# Shaping an antibody against a Streptomyces anti-sigma factor antagonist

The target is an anti-sigma factor antagonist from Streptomyces, one of a family of proteins that help regulate bacterial transcription. The site covers a strand, the arginine-bearing turn that follows it, neighboring strands and loops, and the C-terminal tail.

Target sequence: MVMSDEWRNRPRTRVVGRTVVVELHGEIDMLTAPGISDHLDSLTTAPETDMVIDLQHVEFIDCSGLSVLCRTRRRIQERDGRLTLVVTNPYIIRTLRFAGLMGAFDVVDSDPTTPT

Starting antibody Fv: VH: EVQLLESGGGLVQPGGSLRLSCAASGFTFSDYEMSWVRQAPGKGLEWVSSIDPNGDRTYYADSVKGRFTISRDNSKNTLYLQMNSLRAEDTAVYYCARETPYTRGYAGAFDVWGQGTTVTVSS VL: QAVLTQPASLSASPGASASLTCTLRSGINVGDYTIYWYQQKPGSPPQYLLRYQSDSNKQQGSGVPSRFSGSKDASANAGILLISGLQSEDEADYYCMIFLGYLIVFGGGTKLTVL

All structures and binding effects described here are computed predictions, not measurements. Binder residues carry H: or L: for the heavy or light chain, target residues have no prefix, and numbering is sequential along each chain. Each step modifies the template, meaning the best design so far.

## Around the strand, turn and tail

Step 1 changes G to Y at position H:105 and L to I at position L:103. The original residues only graze P115 and R18, respectively. Following these substitutions, the antibody is predicted to bind far more weakly, so the starting design remains the template. No reliable complex emerges. The heavy-chain loop may need glycine's flexibility, but either change could be responsible.

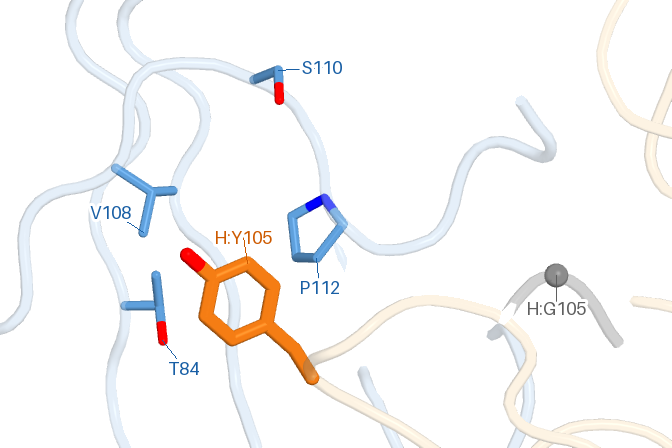
G to Y at H:105, overlaid on the template's pose near T84, V108, S110 and P112, with the old side chain gray, the new one orange and target residues blue. Only one of the repeated predictions is pictured each time, with dashes for its possible hydrogen bonds; the discussion ignores those that don't recur across predictions.

Step 2 changes Y to F at position L:102 and I to L at position L:104. The tyrosine rests on P47 and hydrogen-bonds to R18 through its own backbone, while the isoleucine lies against R18. The result is likely a far poorer binder than the template, and is dropped. With no dependable structure, the cost of such conservative changes goes unexplained.

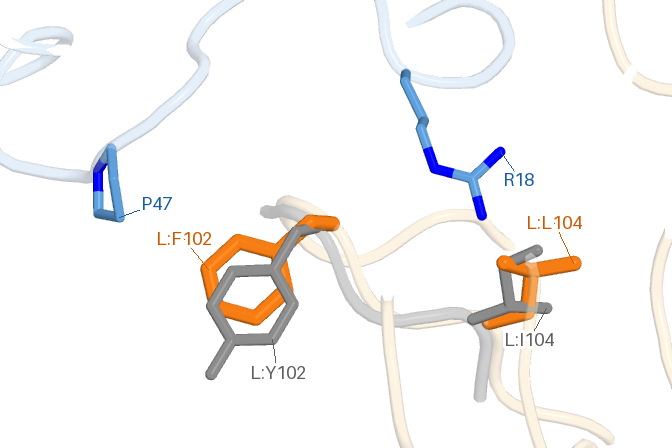
Y to F at L:102 and I to L at L:104, beside R18 and P47.

Step 3 changes T to F at position L:34 and I to A at position L:104, next to R18. The threonine hydrogen-bonds to the V15 backbone through both backbone and side chain. For this variant, predicted binding strength shrinks sharply, and the template stays. Its placement is uncertain, but losing the threonine hydroxyl or the cover over R18 could each hurt.

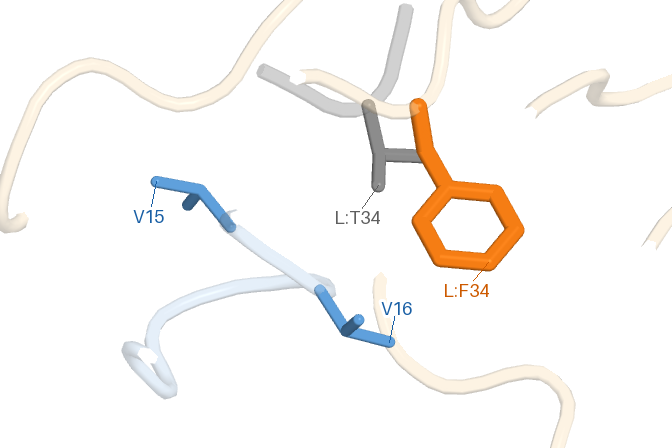
T to F at L:34, beside V15 and V16.

Step 4 changes N to P at position L:57, which brushes R14, V16 and the tail from T113 to P115. Following this substitution, the antibody is expected to bind much more weakly, and the change is discarded. No clear binding mode appears. Since the old contacts are faint, proline may act by distorting its own loop.

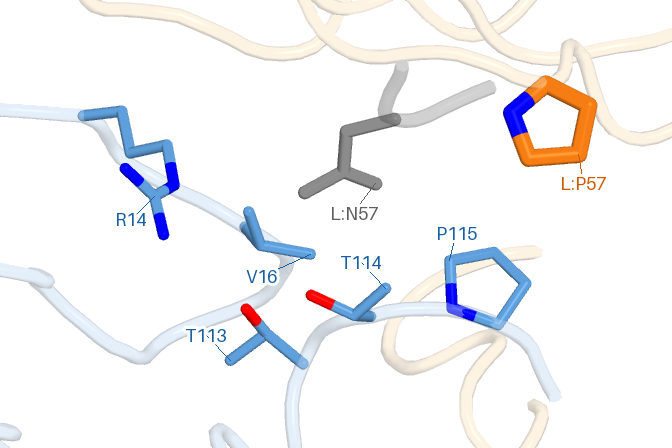
N to P at L:57, overlaid on the template's pose near R14, V16 and T113 to P115.

## The pocket around G17 and R18

Step 5 changes S to N at position H:50, Y to L at position L:33 and F to I at position L:99. The serine hydrogen-bonds to R18, the tyrosine covers V15, and the phenylalanine lies across G17 and R18. This is likely a much poorer binder than the template, which stays. The complex is unresolved. Branched side chains may replace flat rings poorly, though the serine change could matter as much.

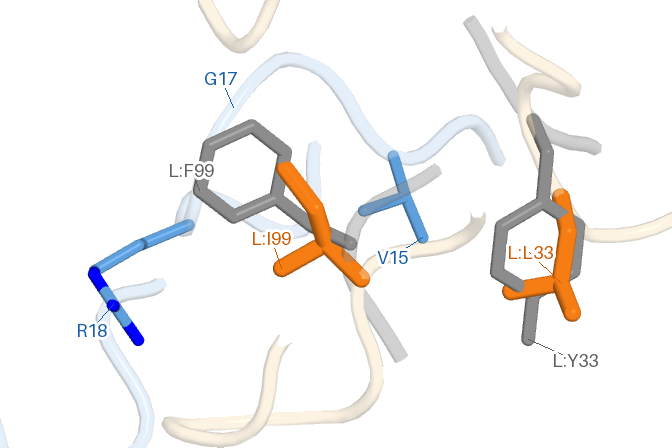
F to I at L:99 and Y to L at L:33, with V15, G17 and R18.

Step 6 changes S to D at position H:50 and Y to H at position L:36. The old residues hydrogen-bond to R18 and the G17 backbone, respectively. For this pair, computed binding strength falls steeply, and neither is kept. There is no trustworthy pose. Aspartate might seem a natural partner for arginine, but it could crowd the acidic residues already nearby, and histidine may be too short to reach G17.

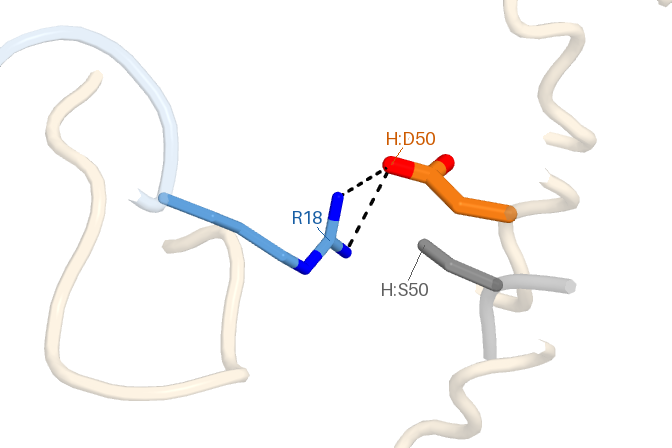
S to D at H:50, beside R18.

Step 7 changes G to R at position H:108, in slight contact with G17. Following this substitution, predicted binding is far weaker, so glycine stays. The variant finds no convincing fit, plausibly because a long, positive side chain has little room beside a turn that carries its own arginine.

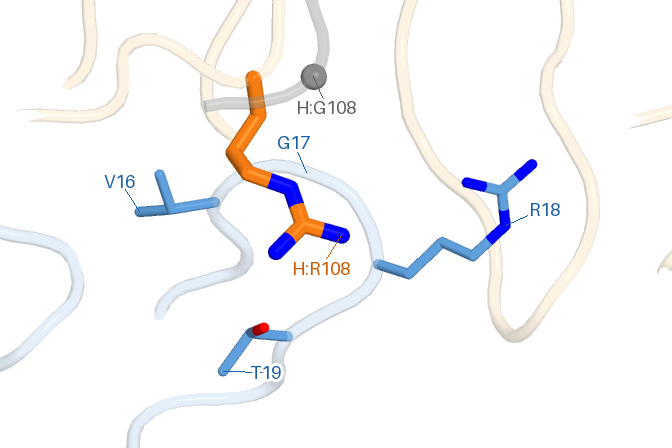
G to R at H:108, with V16, G17, R18 and T19.

Step 8 changes E to Q at position H:33, where glutamate forms a salt bridge with R18. This is likely a better binder than the template, and takes its place. Glutamine hardly contacts R18, so the contacts do not explain the gain. One possibility is that removing water from a charged glutamate costs more than its salt bridge repays.

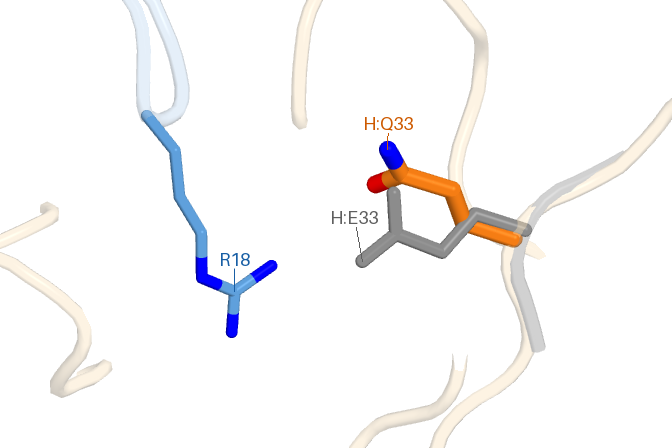
E to Q at H:33, beside R18.

## Along the target's strand

Step 9 changes Q to Y at position L:53, N to F at position L:57 and Y to I at position L:102. The glutamine leans on R14, the asparagine skims the strand and tail, and the tyrosine's backbone bonds to R18. For this variant, predicted binding strength grows, and all three substitutions join the template.

L:Y53 lies against T13 and R14 and hydrogen-bonds to the T13 backbone, L:F57 rests on R14, and L:I102 keeps the backbone bond. Elsewhere, L:D32 gains contact with T13, while L:R51 loses a hydrogen bond to the T113 backbone. Aromatic rings suit arginine's long, flat-ended side chain, which may explain the gain, though this step cannot apportion credit.

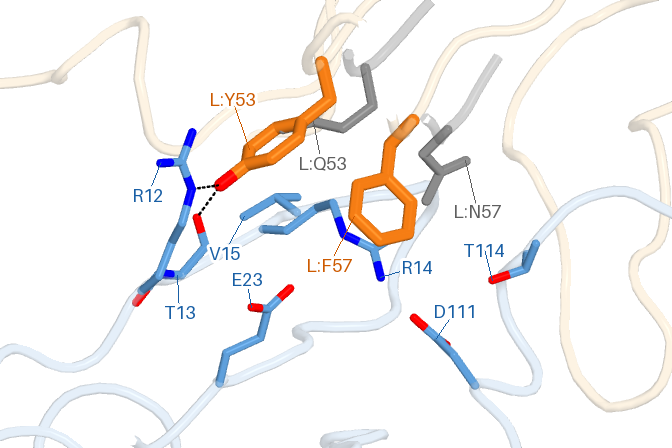
N to F at L:57 and Q to Y at L:53, near R12 to V15 and T114.

Step 10 changes Y to W at position L:36, the hydrogen-bond partner of the G17 backbone. Following this substitution, the antibody is predicted to bind far more weakly, and tyrosine stays. No reliable structure results. Tryptophan, like the earlier histidine, lacks tyrosine's hydroxyl and has a different shape, suggesting that an aromatic ring alone is not enough.

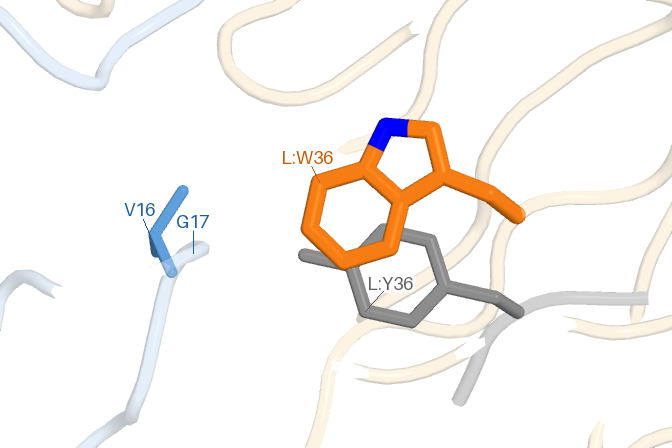
Y to W at L:36, beside V16 and G17.

Step 11 changes Y to E at position H:59, Y to S at position L:33 and Y to R at position L:53. These tyrosines contact R18, V15 and the T13–R14 stretch, respectively. The combination is likely a far poorer binder than the template, and is set aside. Its docking is uncertain. Removing the rings probably sacrifices packing, and the new arginine may repel R14.

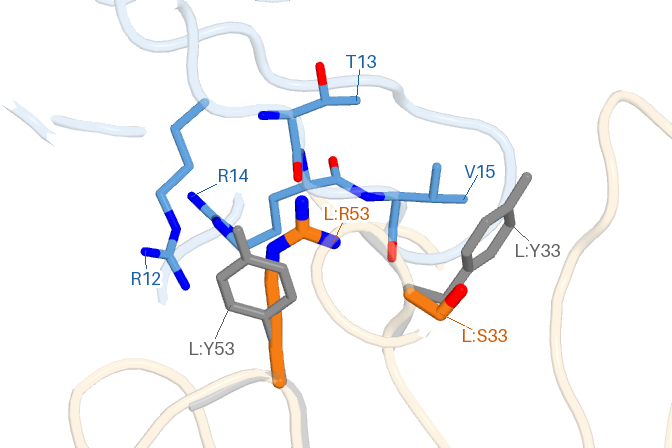
Y to R at L:53 and Y to S at L:33, overlaid on the template's pose along R12 to V15.

## The heavy-chain loop at the tail

Step 12 changes Y to N at position H:102 and R to K at position H:104. In the current template, the tyrosine touches V16 and T113 to P115 and hydrogen-bonds to the T113 backbone. The arginine forms a salt bridge with D106 and touches V108 and P112. For this variant, modelled binding strength grows, making it the new template.

H:N102 touches only T113, and H:K104 has no lasting target contact. The thinner contacts do not account for the improvement, and neither substitution can be credited alone.

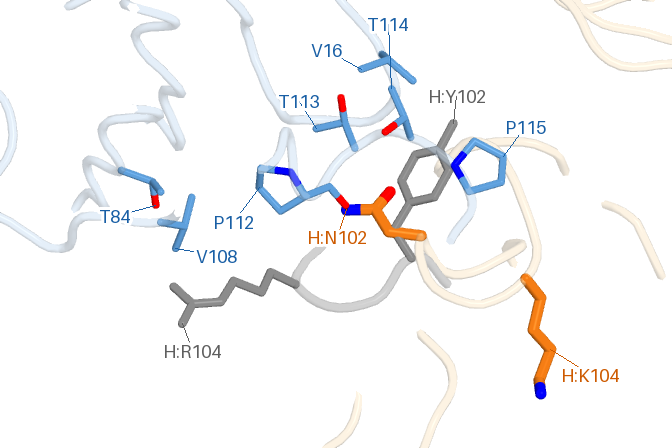
Y to N at H:102 and R to K at H:104, near V16, V108 and P112 to P115.

## The backbone at T13 and V15

Step 13 changes Y back to Q at position L:53, where tyrosine covers T13 and R14 and bonds to the T13 backbone. Following this reversal, the antibody is expected to bind more weakly, so tyrosine stays. Glutamine retains only the R14 contact. This isolates a benefit of L:Y53, probably its reach to T13.

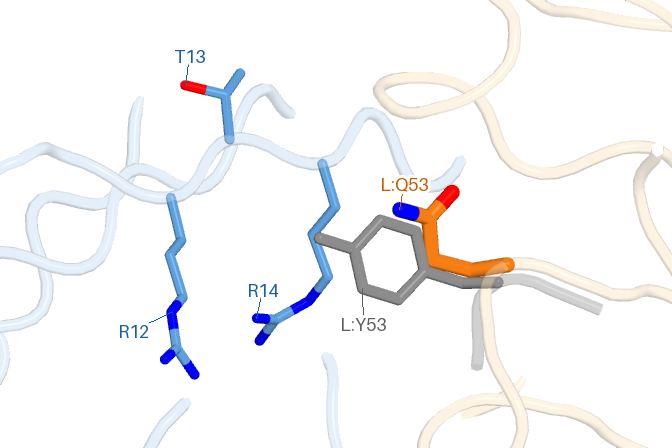
Y to Q at L:53, with R12, T13 and R14.

Step 14 changes T to L at position L:34, whose backbone and hydroxyl both bond to the V15 backbone. This is likely a poorer binder than the template, and is not kept. Leucine preserves the backbone pairing, and both it and L:F57 gain contact with V16. The added packing apparently fails to repay the lost hydroxyl, which phenylalanine in step 3 also lacks.

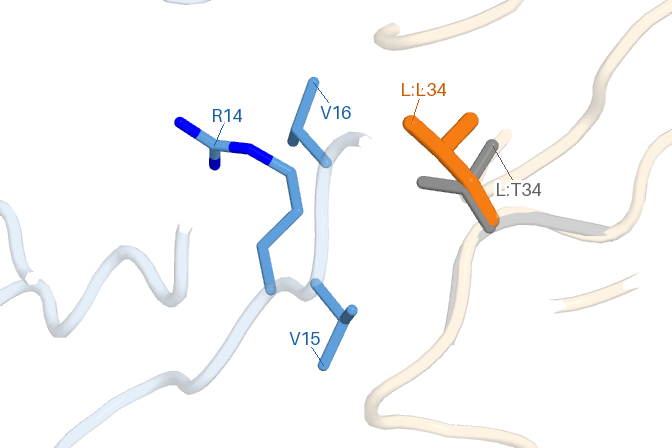
T to L at L:34, with R14, V15 and V16.

## The whole interface

The best design overall comes from step 12 and is predicted to bind far better than the start, with a confidently modelled interface. It carries the new residues H:Q33, H:N102, H:K104, L:Y53, L:F57 and L:I102.

Final sequence: VH: EVQLLESGGGLVQPGGSLRLSCAASGFTFSDYQMSWVRQAPGKGLEWVSSIDPNGDRTYYADSVKGRFTISRDNSKNTLYLQMNSLRAEDTAVYYCARETPNTKGYAGAFDVWGQGTTVTVSS VL: QAVLTQPASLSASPGASASLTCTLRSGINVGDYTIYWYQQKPGSPPQYLLRYYSDSFKQQGSGVPSRFSGSKDASANAGILLISGLQSEDEADYYCMIFLGILIVFGGGTKLTVL

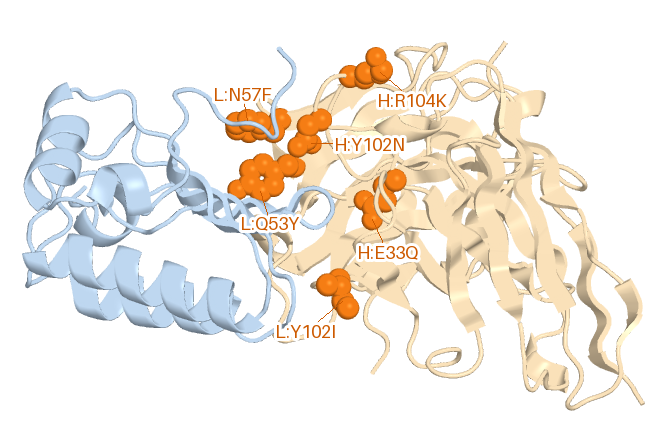
The final complex, with the target pale blue, the binder pale orange and side chains that differ from the start as orange spheres.

The predictions favor a binder that hydrogen-bonds to the target's exposed backbone through hydroxyl-bearing side chains: tyrosine at L:53 for T13, threonine at L:34 for V15 and tyrosine at L:36 for G17. Each is supported by a single substitution. Rings at L:33, L:57 and L:99 cover V15, R14 and the turn, although their support comes from combined changes.

Around R18, the favored design keeps a small hydroxyl at H:S50, packing from H:Y59 and L:I104, a backbone bond from L:I102 and a salt bridge from H:E99, with neutral glutamine preferred at H:33. Farther out, H:R57 pairs with D50, a contact no step tests, and extensive tail contacts from H:102 and H:104 appear dispensable.

The predictions argue against proline at L:57, arginine in place of H:G108, tryptophan at L:36 and stripping several interface rings at once. They also disfavor trading the hydroxyl at L:34 for more hydrophobic contact.